A binder to this site on an SRPBCC family protein from Acidobacteriota has to deal with two kinds of chemistry side by side: oily leucine, isoleucine, methionine and phenylalanine side chains, and a helical stretch rich in charge. The binder here was a nanobody, numbered sequentially along its chain. All structures and binding effects below were predicted by computer, and none was measured in a laboratory.

Target: MFRVRTLYNGQVEVKTSAERVREFFGDVRNFVELMPGVESITNEDGGVRRWSIRADLPFLNSMRATFAVRQTCNDSERIEWSPAENEKKNLLRYAATFKDRGSQVLISIEQRIELRRQHARELHMLAGLIGEERISHEMQKRVHEMMRTFLKRARTKLEGDE

Starting nanobody: QVQLVESGGGLAQAGGSLRLSCAASGRTSSIYVSAWFRQPPGKEREFVAAGNFALGLTYYADSVKGRFTISRDNAKNTVYLQMNSLKPEDTAVYYCAALVDNDRGDGELILYWGQGTQVTVSS

The predicted pose of the binder on its target:
């Protein structure tokens, strides 16, 4: 089993209403527009959404993966996405939590990605020579950059539209 | 910084052999993976062979497996591609490549390329 894993945790405070924040994070078009590397999010049967994501890694060229997910929580304080039932290779878990502080909302994000393959070459022809740890490290850096850029753009849009 | 210079290209007949060399200079002790790529006429660059010689690991494209061998002479900082049973479809510009550790302890690798050497295989 060859596994590439990333974890992102981040927070941002946004000077807007909780209602606007939840509407923003509930609309997948905002992720396509504002998150680098997200190429599309499409709907499938059974409430499944398929995210197509590209990450540019210097030693592996562009890597592309699709992540089939279902929304497992959507309430006033939290939105969650988890891997669809039959997804075994490209696992995306995402949670956004919203804490209303009156004139500001604290947004907390946790995201986990795991790419699983029986053999390293199924992920990339050079993956076995580079190894899980180095590839996960590079992917972790890319995910961190993508998420930081997304949250910066999200804050600008949410605060600038008021 | 690492510099890579290929040599050993030229003209061969089908069924023949050639050995390519890739001489490395600069921070050669930081080379983590050495590789060969090729660009056939009118086509995109494609993978040929790679080695992580500290770990004793090598990998080959299916089209060259059993015919080509990547190896290294540590004393000369030189990586070789031995090409046997050459075919006209092996005609390409061959590039040496290296993934080099930046030595910052963070696992980052930097990709360097040579300038290429022409291999032509006539039928």

In the starting model, the nanobody's V33, N52 and Y59 gathered around target L129, its F47 lay against M125 and L126, and its L99 met F59 and I130. Its Y32 rested on target I130 and R134 and hydrogen-bonded to the I130 backbone. From CDR3, D101 and E108 formed salt bridges with target R134 and K141. This design was the first lead, and each round changed the current lead.

Round 1, Y59W/L99F/E108H/L109Y, was predicted to diminish binding sharply. The variant could not be placed reliably on the target, so its new contacts were unknown. Larger aromatics had replaced the side chains touching target L129, F59, I130 and R134, and the acid paired with K141 was gone. Crowding or the missing charge could have been responsible.

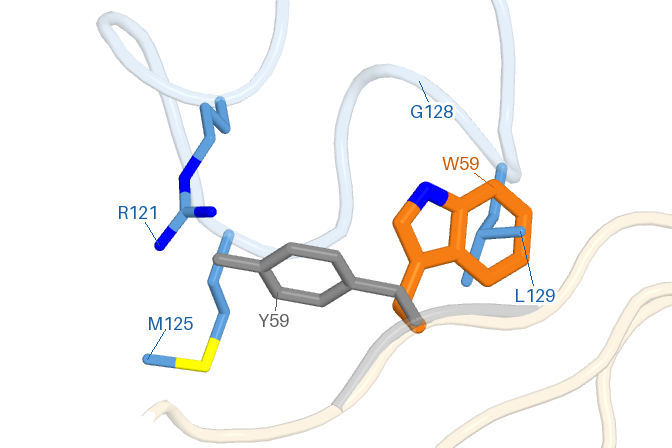
Y59W, laid onto the earlier pose near target M125, G128 and L129, with the old side chain gray, the new one orange and target residues blue. These views use one predicted model apiece and draw its polar contacts as dashes; the text follows the consensus of the predictions, so the two can differ.

Round 2 tried Y59M alone and left predicted binding essentially unchanged, so the lead stayed. In CDR2, the tyrosine had touched target L129, while the flexible, nonpolar methionine reached M125 and L126 as well. Binder L109 also picked up target E138, but V33 lost L129 and E108 lost its salt bridge. These shifts may have cancelled out.

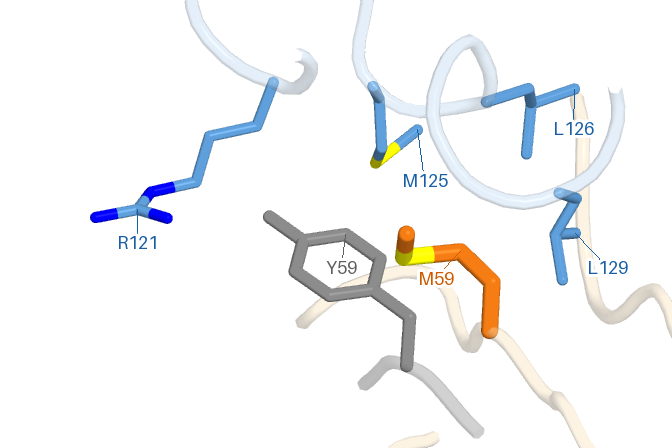
Y59M beside target M125, L126 and L129.

In round 3, Y32S/L57A/L109F/L111F brought a predicted loss, with no dependable model of the complex. Serine in CDR1 lacked the ring that had covered target I130 and R134, and the phenylalanines added bulk near R134 and P58. Binder L57 had only grazed G128 and L129. No single change could be blamed.

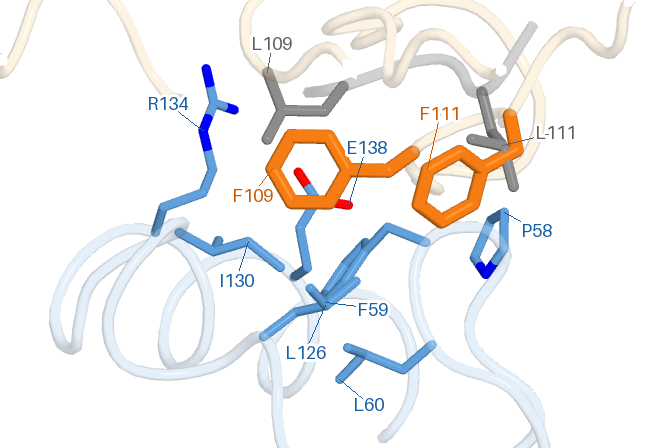
L109F and L111F near target P58, F59, R134 and E138.

A large predicted loss followed L99S/D101E/D106S/G107S in round 4, and the binding geometry was uncertain. Serine at 99 took away a hydrophobic partner for target F59 and I130, and glutamate lengthened the acid paired with R134. Binder D106 and G107 had made backbone hydrogen bonds to H137 and R134. Such bonds depend on loop shape, which replacing a glycine can disturb.

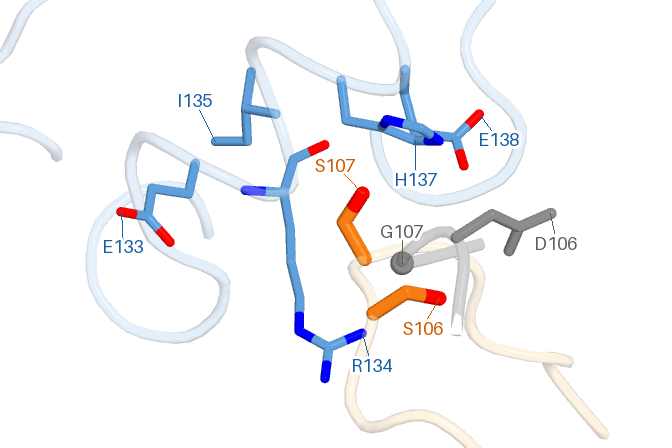
G107S and D106S, laid onto the earlier pose near target R134, H137 and E138.

Round 5, S30G/Y32E/D101I, was predicted to diminish binding and gave no trustworthy pose. Binder S30 had made no lasting contact, but the other changes removed both the tyrosine and the salt bridge at target R134. Glutamate might have paired with that arginine, though it would have been a poor cover for the oily I130.

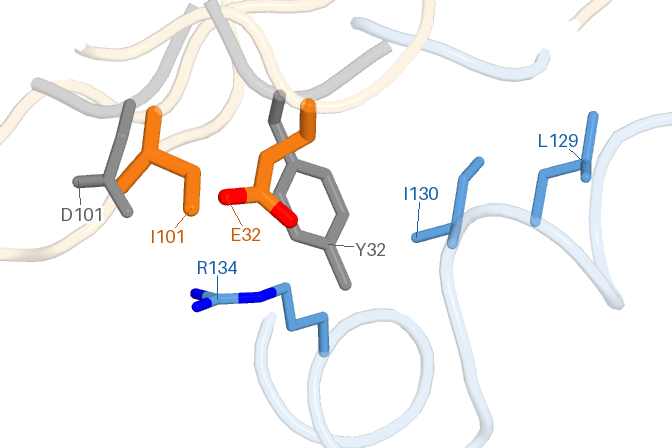
Y32E and D101I beside target L129, I130 and R134.

For A50P, in round 6, the prediction was a loss. The alanine had only brushed target L126 and L129, and the variant's position was unresolved. Proline restricts the backbone and removes its amide hydrogen, so it may have distorted the strand leading into the CDR2 loop.

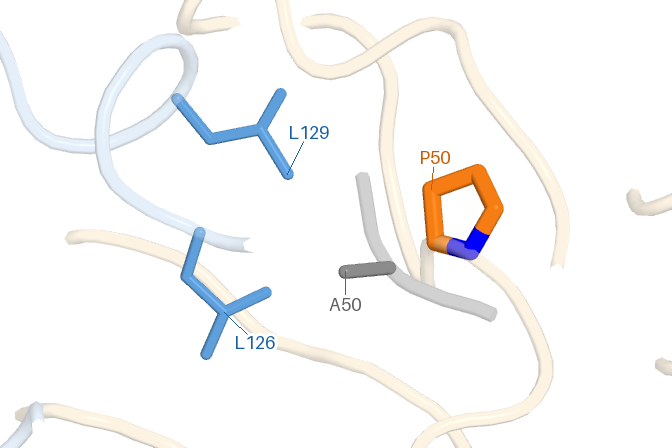
A50P, laid onto the earlier pose near target L126 and L129.

Round 7, N52R/D101L/N102I, was predicted to boost binding and became the current lead. Asparagine 52 had simply touched target L129. Arginine kept that contact and added hydrogen bonds to the backbone of L129 and I130, as a long hydrogen-bond donor can where carbonyls are exposed. Leucine 101 traded the salt bridge for packing against R134, whose stem is nonpolar, and position 102 stayed out of contact.

Nearby, binder L109 gained target P58 and E138, and G107 moved its backbone bond from R134 to K141, while V33 lost L129 and E108 lost its salt bridge. The arginine's new bonds were a plausible source of the gain, but it was never tested alone.

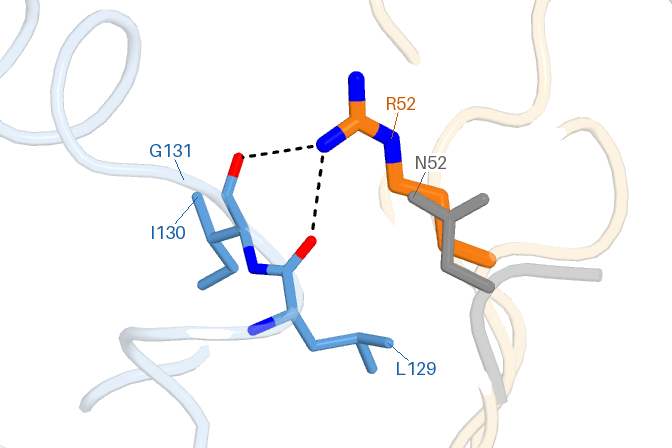
N52R beside target L129, I130 and G131.

With R52S/Y59Q/L99R/D106G, round 8 produced a steep predicted loss and no settled pose. Serine was probably too short to keep the arginine's backbone bonds, and glutamine put a polar group by target M125. Position 99 now brought a charge to the hydrophobic P58, F59 and I130, while glycine removed the side chain beside H137.

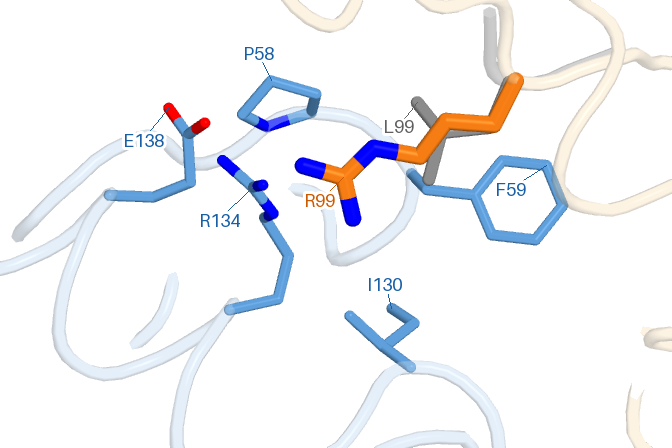
L99R, laid onto the earlier pose near target P58, F59, I130 and R134.

Y32H/L101F/G107N, in round 9, was predicted to diminish binding greatly, and the complex could not be modelled with confidence. Histidine kept a ring by target I130 but lacked the reach of tyrosine's hydroxyl. Phenylalanine added bulk at R134, and asparagine may have stiffened the loop where glycine had bonded to K141.

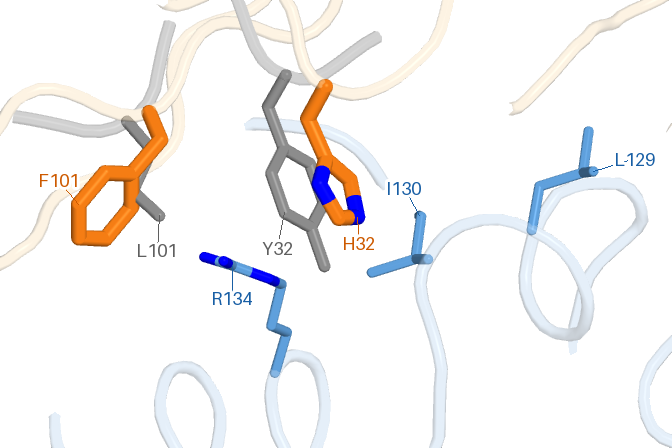
Y32H and L101F near target L129, I130 and R134.

Round 10 combined Y32R/V33E/A35Q, for a large predicted loss without a credible pose. Binder V33 and A35 had both touched target F59 in the current lead, so charged and polar groups now faced a phenyl ring. Arginine at 32 also risked repelling target R134.

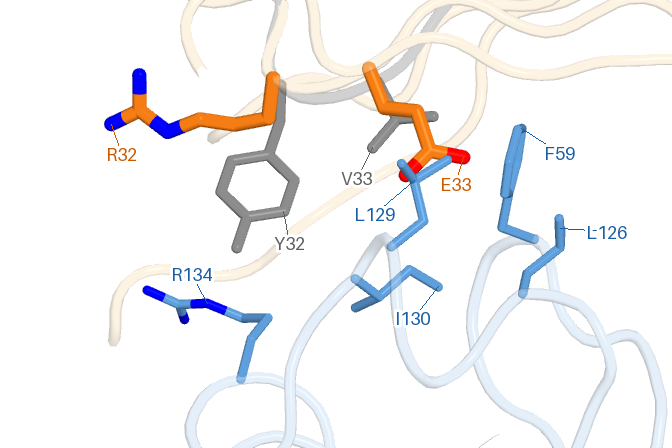
V33E and Y32R, laid onto the earlier pose near target F59, L129, I130 and R134.

In round 11, A54E/Y59M/V100I/I110S gave a predicted gain and was carried forward as the new lead. Methionine 59 touched target L129, where the tyrosine had lately touched M125, and binder A35 slipped away from F59. Positions 54, 100 and 110 had no consistent contact before or after. Since Y59M alone had been neutral in the starting design, the contacts did not explain this gain.

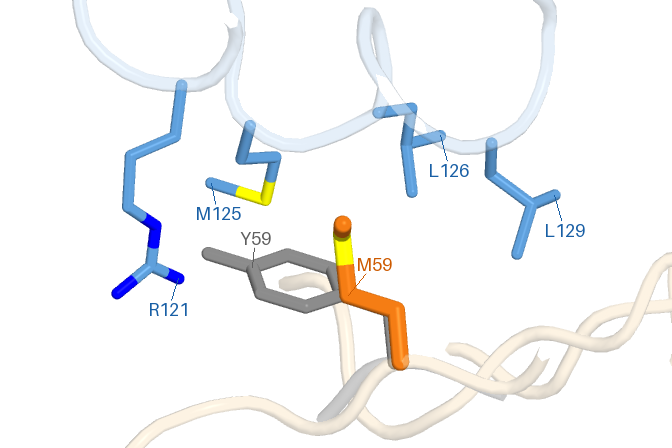
Y59M near target M125, L126 and L129.

Round 12, V33I/A35Y/L109V/L111N, was predicted to diminish binding. Isoleucine 33 added target I130 to its contact with L129, tyrosine 35 and asparagine 111 both reached F59, and valine 109 kept R134 and E138. Binder G107 also regained its bond to R134. However, Y32 and L99 both lost target I130, and L101 lost R134. The new contacts seemed to have come at the expense of more useful ones.

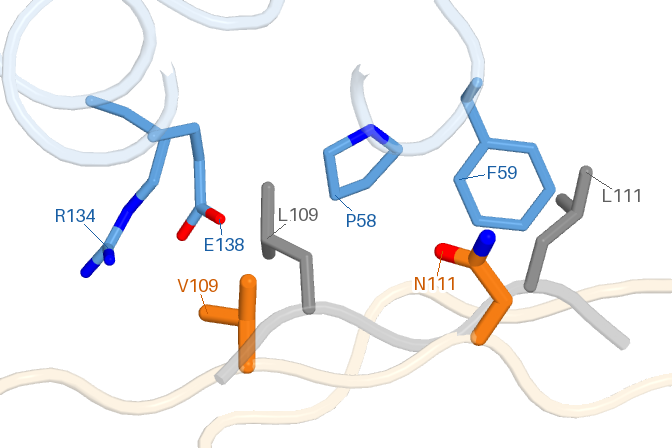
L109V and L111N near target P58, F59, R134 and E138.

Y32D, on its own in round 13, caused a large predicted loss and left the pose undetermined. A short acid could probably neither cover target I130 and R134 nor reproduce the hydrogen bond to the I130 backbone. Every earlier variant lacking this tyrosine had also lost ground, but here the change was isolated.

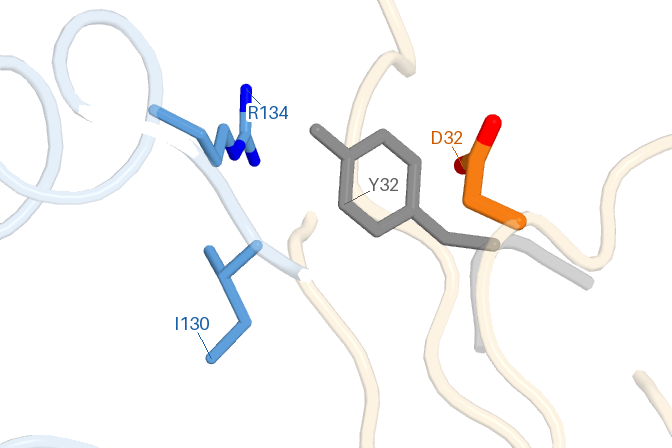
Y32D beside target I130 and R134.

Round 14, L111D, was predicted to boost binding, and the variant took over as the current lead. The leucine in CDR3 had only skimmed target F59, whereas aspartate sat against both P58 and F59. Binder A35 and A97 also gained F59 and L99 gained P58, although G107 lost its bond to K141. An acid is an unlikely partner for these nonpolar residues, so the benefit may have been indirect, with the target loop settling closer. Size alone was not a sufficient explanation, since the similar asparagine had appeared in round 12, albeit with other changes.

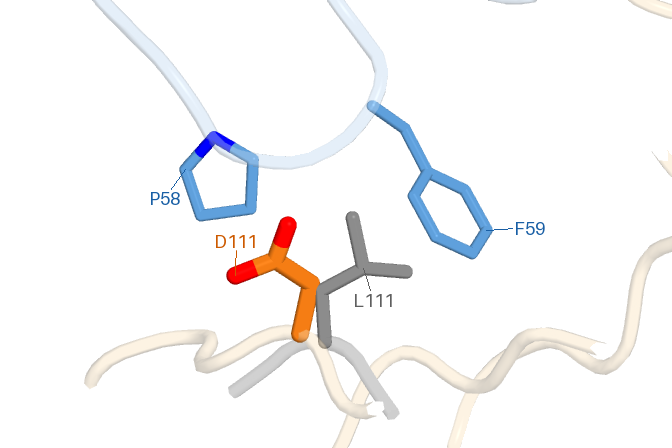
L111D beside target P58 and F59.

A50W, in round 15, led to a heavy predicted loss, with no reliable placement on the target. Alanine's light contact with target L126 and L129 might have suggested a space to fill, but tryptophan probably did not fit. As with proline, the result pointed to a position with little tolerance for a different shape.

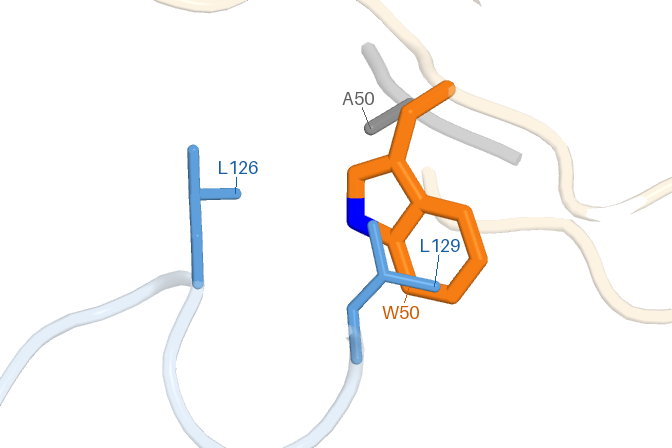
A50W near target L126 and L129.

The best design was therefore the lead from round 14, carrying N52R/A54E/Y59M/V100I/D101L/N102I/I110S/L111D. It showed a large predicted gain over the start, though its modelled interface was only moderately certain.

Final nanobody: QVQLVESGGGLAQAGGSLRLSCAASGRTSSIYVSAWFRQPPGKEREFVAAGRFELGLTMYADSVKGRFTISRDNAKNTVYLQMNSLKPEDTAVYYCAALILIDRGDGELSDYWGQGTQVTVSS

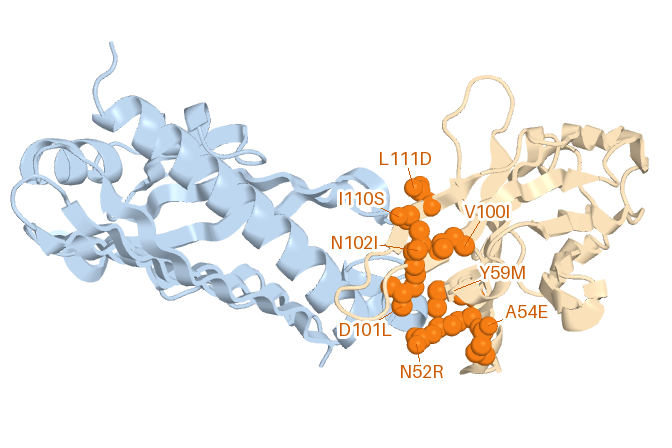
The whole final complex, with the target pale blue, the binder pale orange and side chains that differ from the start as orange spheres.

For this target, the predictions favored nonpolar cover for the hydrophobic residues, together with hydrogen bonds to the neighboring backbone. Tyrosine at binder position 32 supplied both at target I130, and arginine at 52 added backbone bonds at L129 and I130. Binder F47 and M59 covered the M125, L126 and L129 patch, although tyrosine also served at 59. Target F59 was surrounded by binder V33, A35, F37, A97, L99 and W113, with aspartate favored over leucine at 111.

Along the charged helix, the favored design had leucines at 101 and 109 against target R134, backbone bonds from residues 106, 107 and 109, and E108 again paired with K141. A salt bridge to R134 was dispensable. The clearest things to avoid were losing Y32 and putting proline or tryptophan at 50. With less certainty, because those changes came in groups, the predictions also disfavored polar replacements at 33 and 99, aromatics at 109, and giving up the glycine at 107.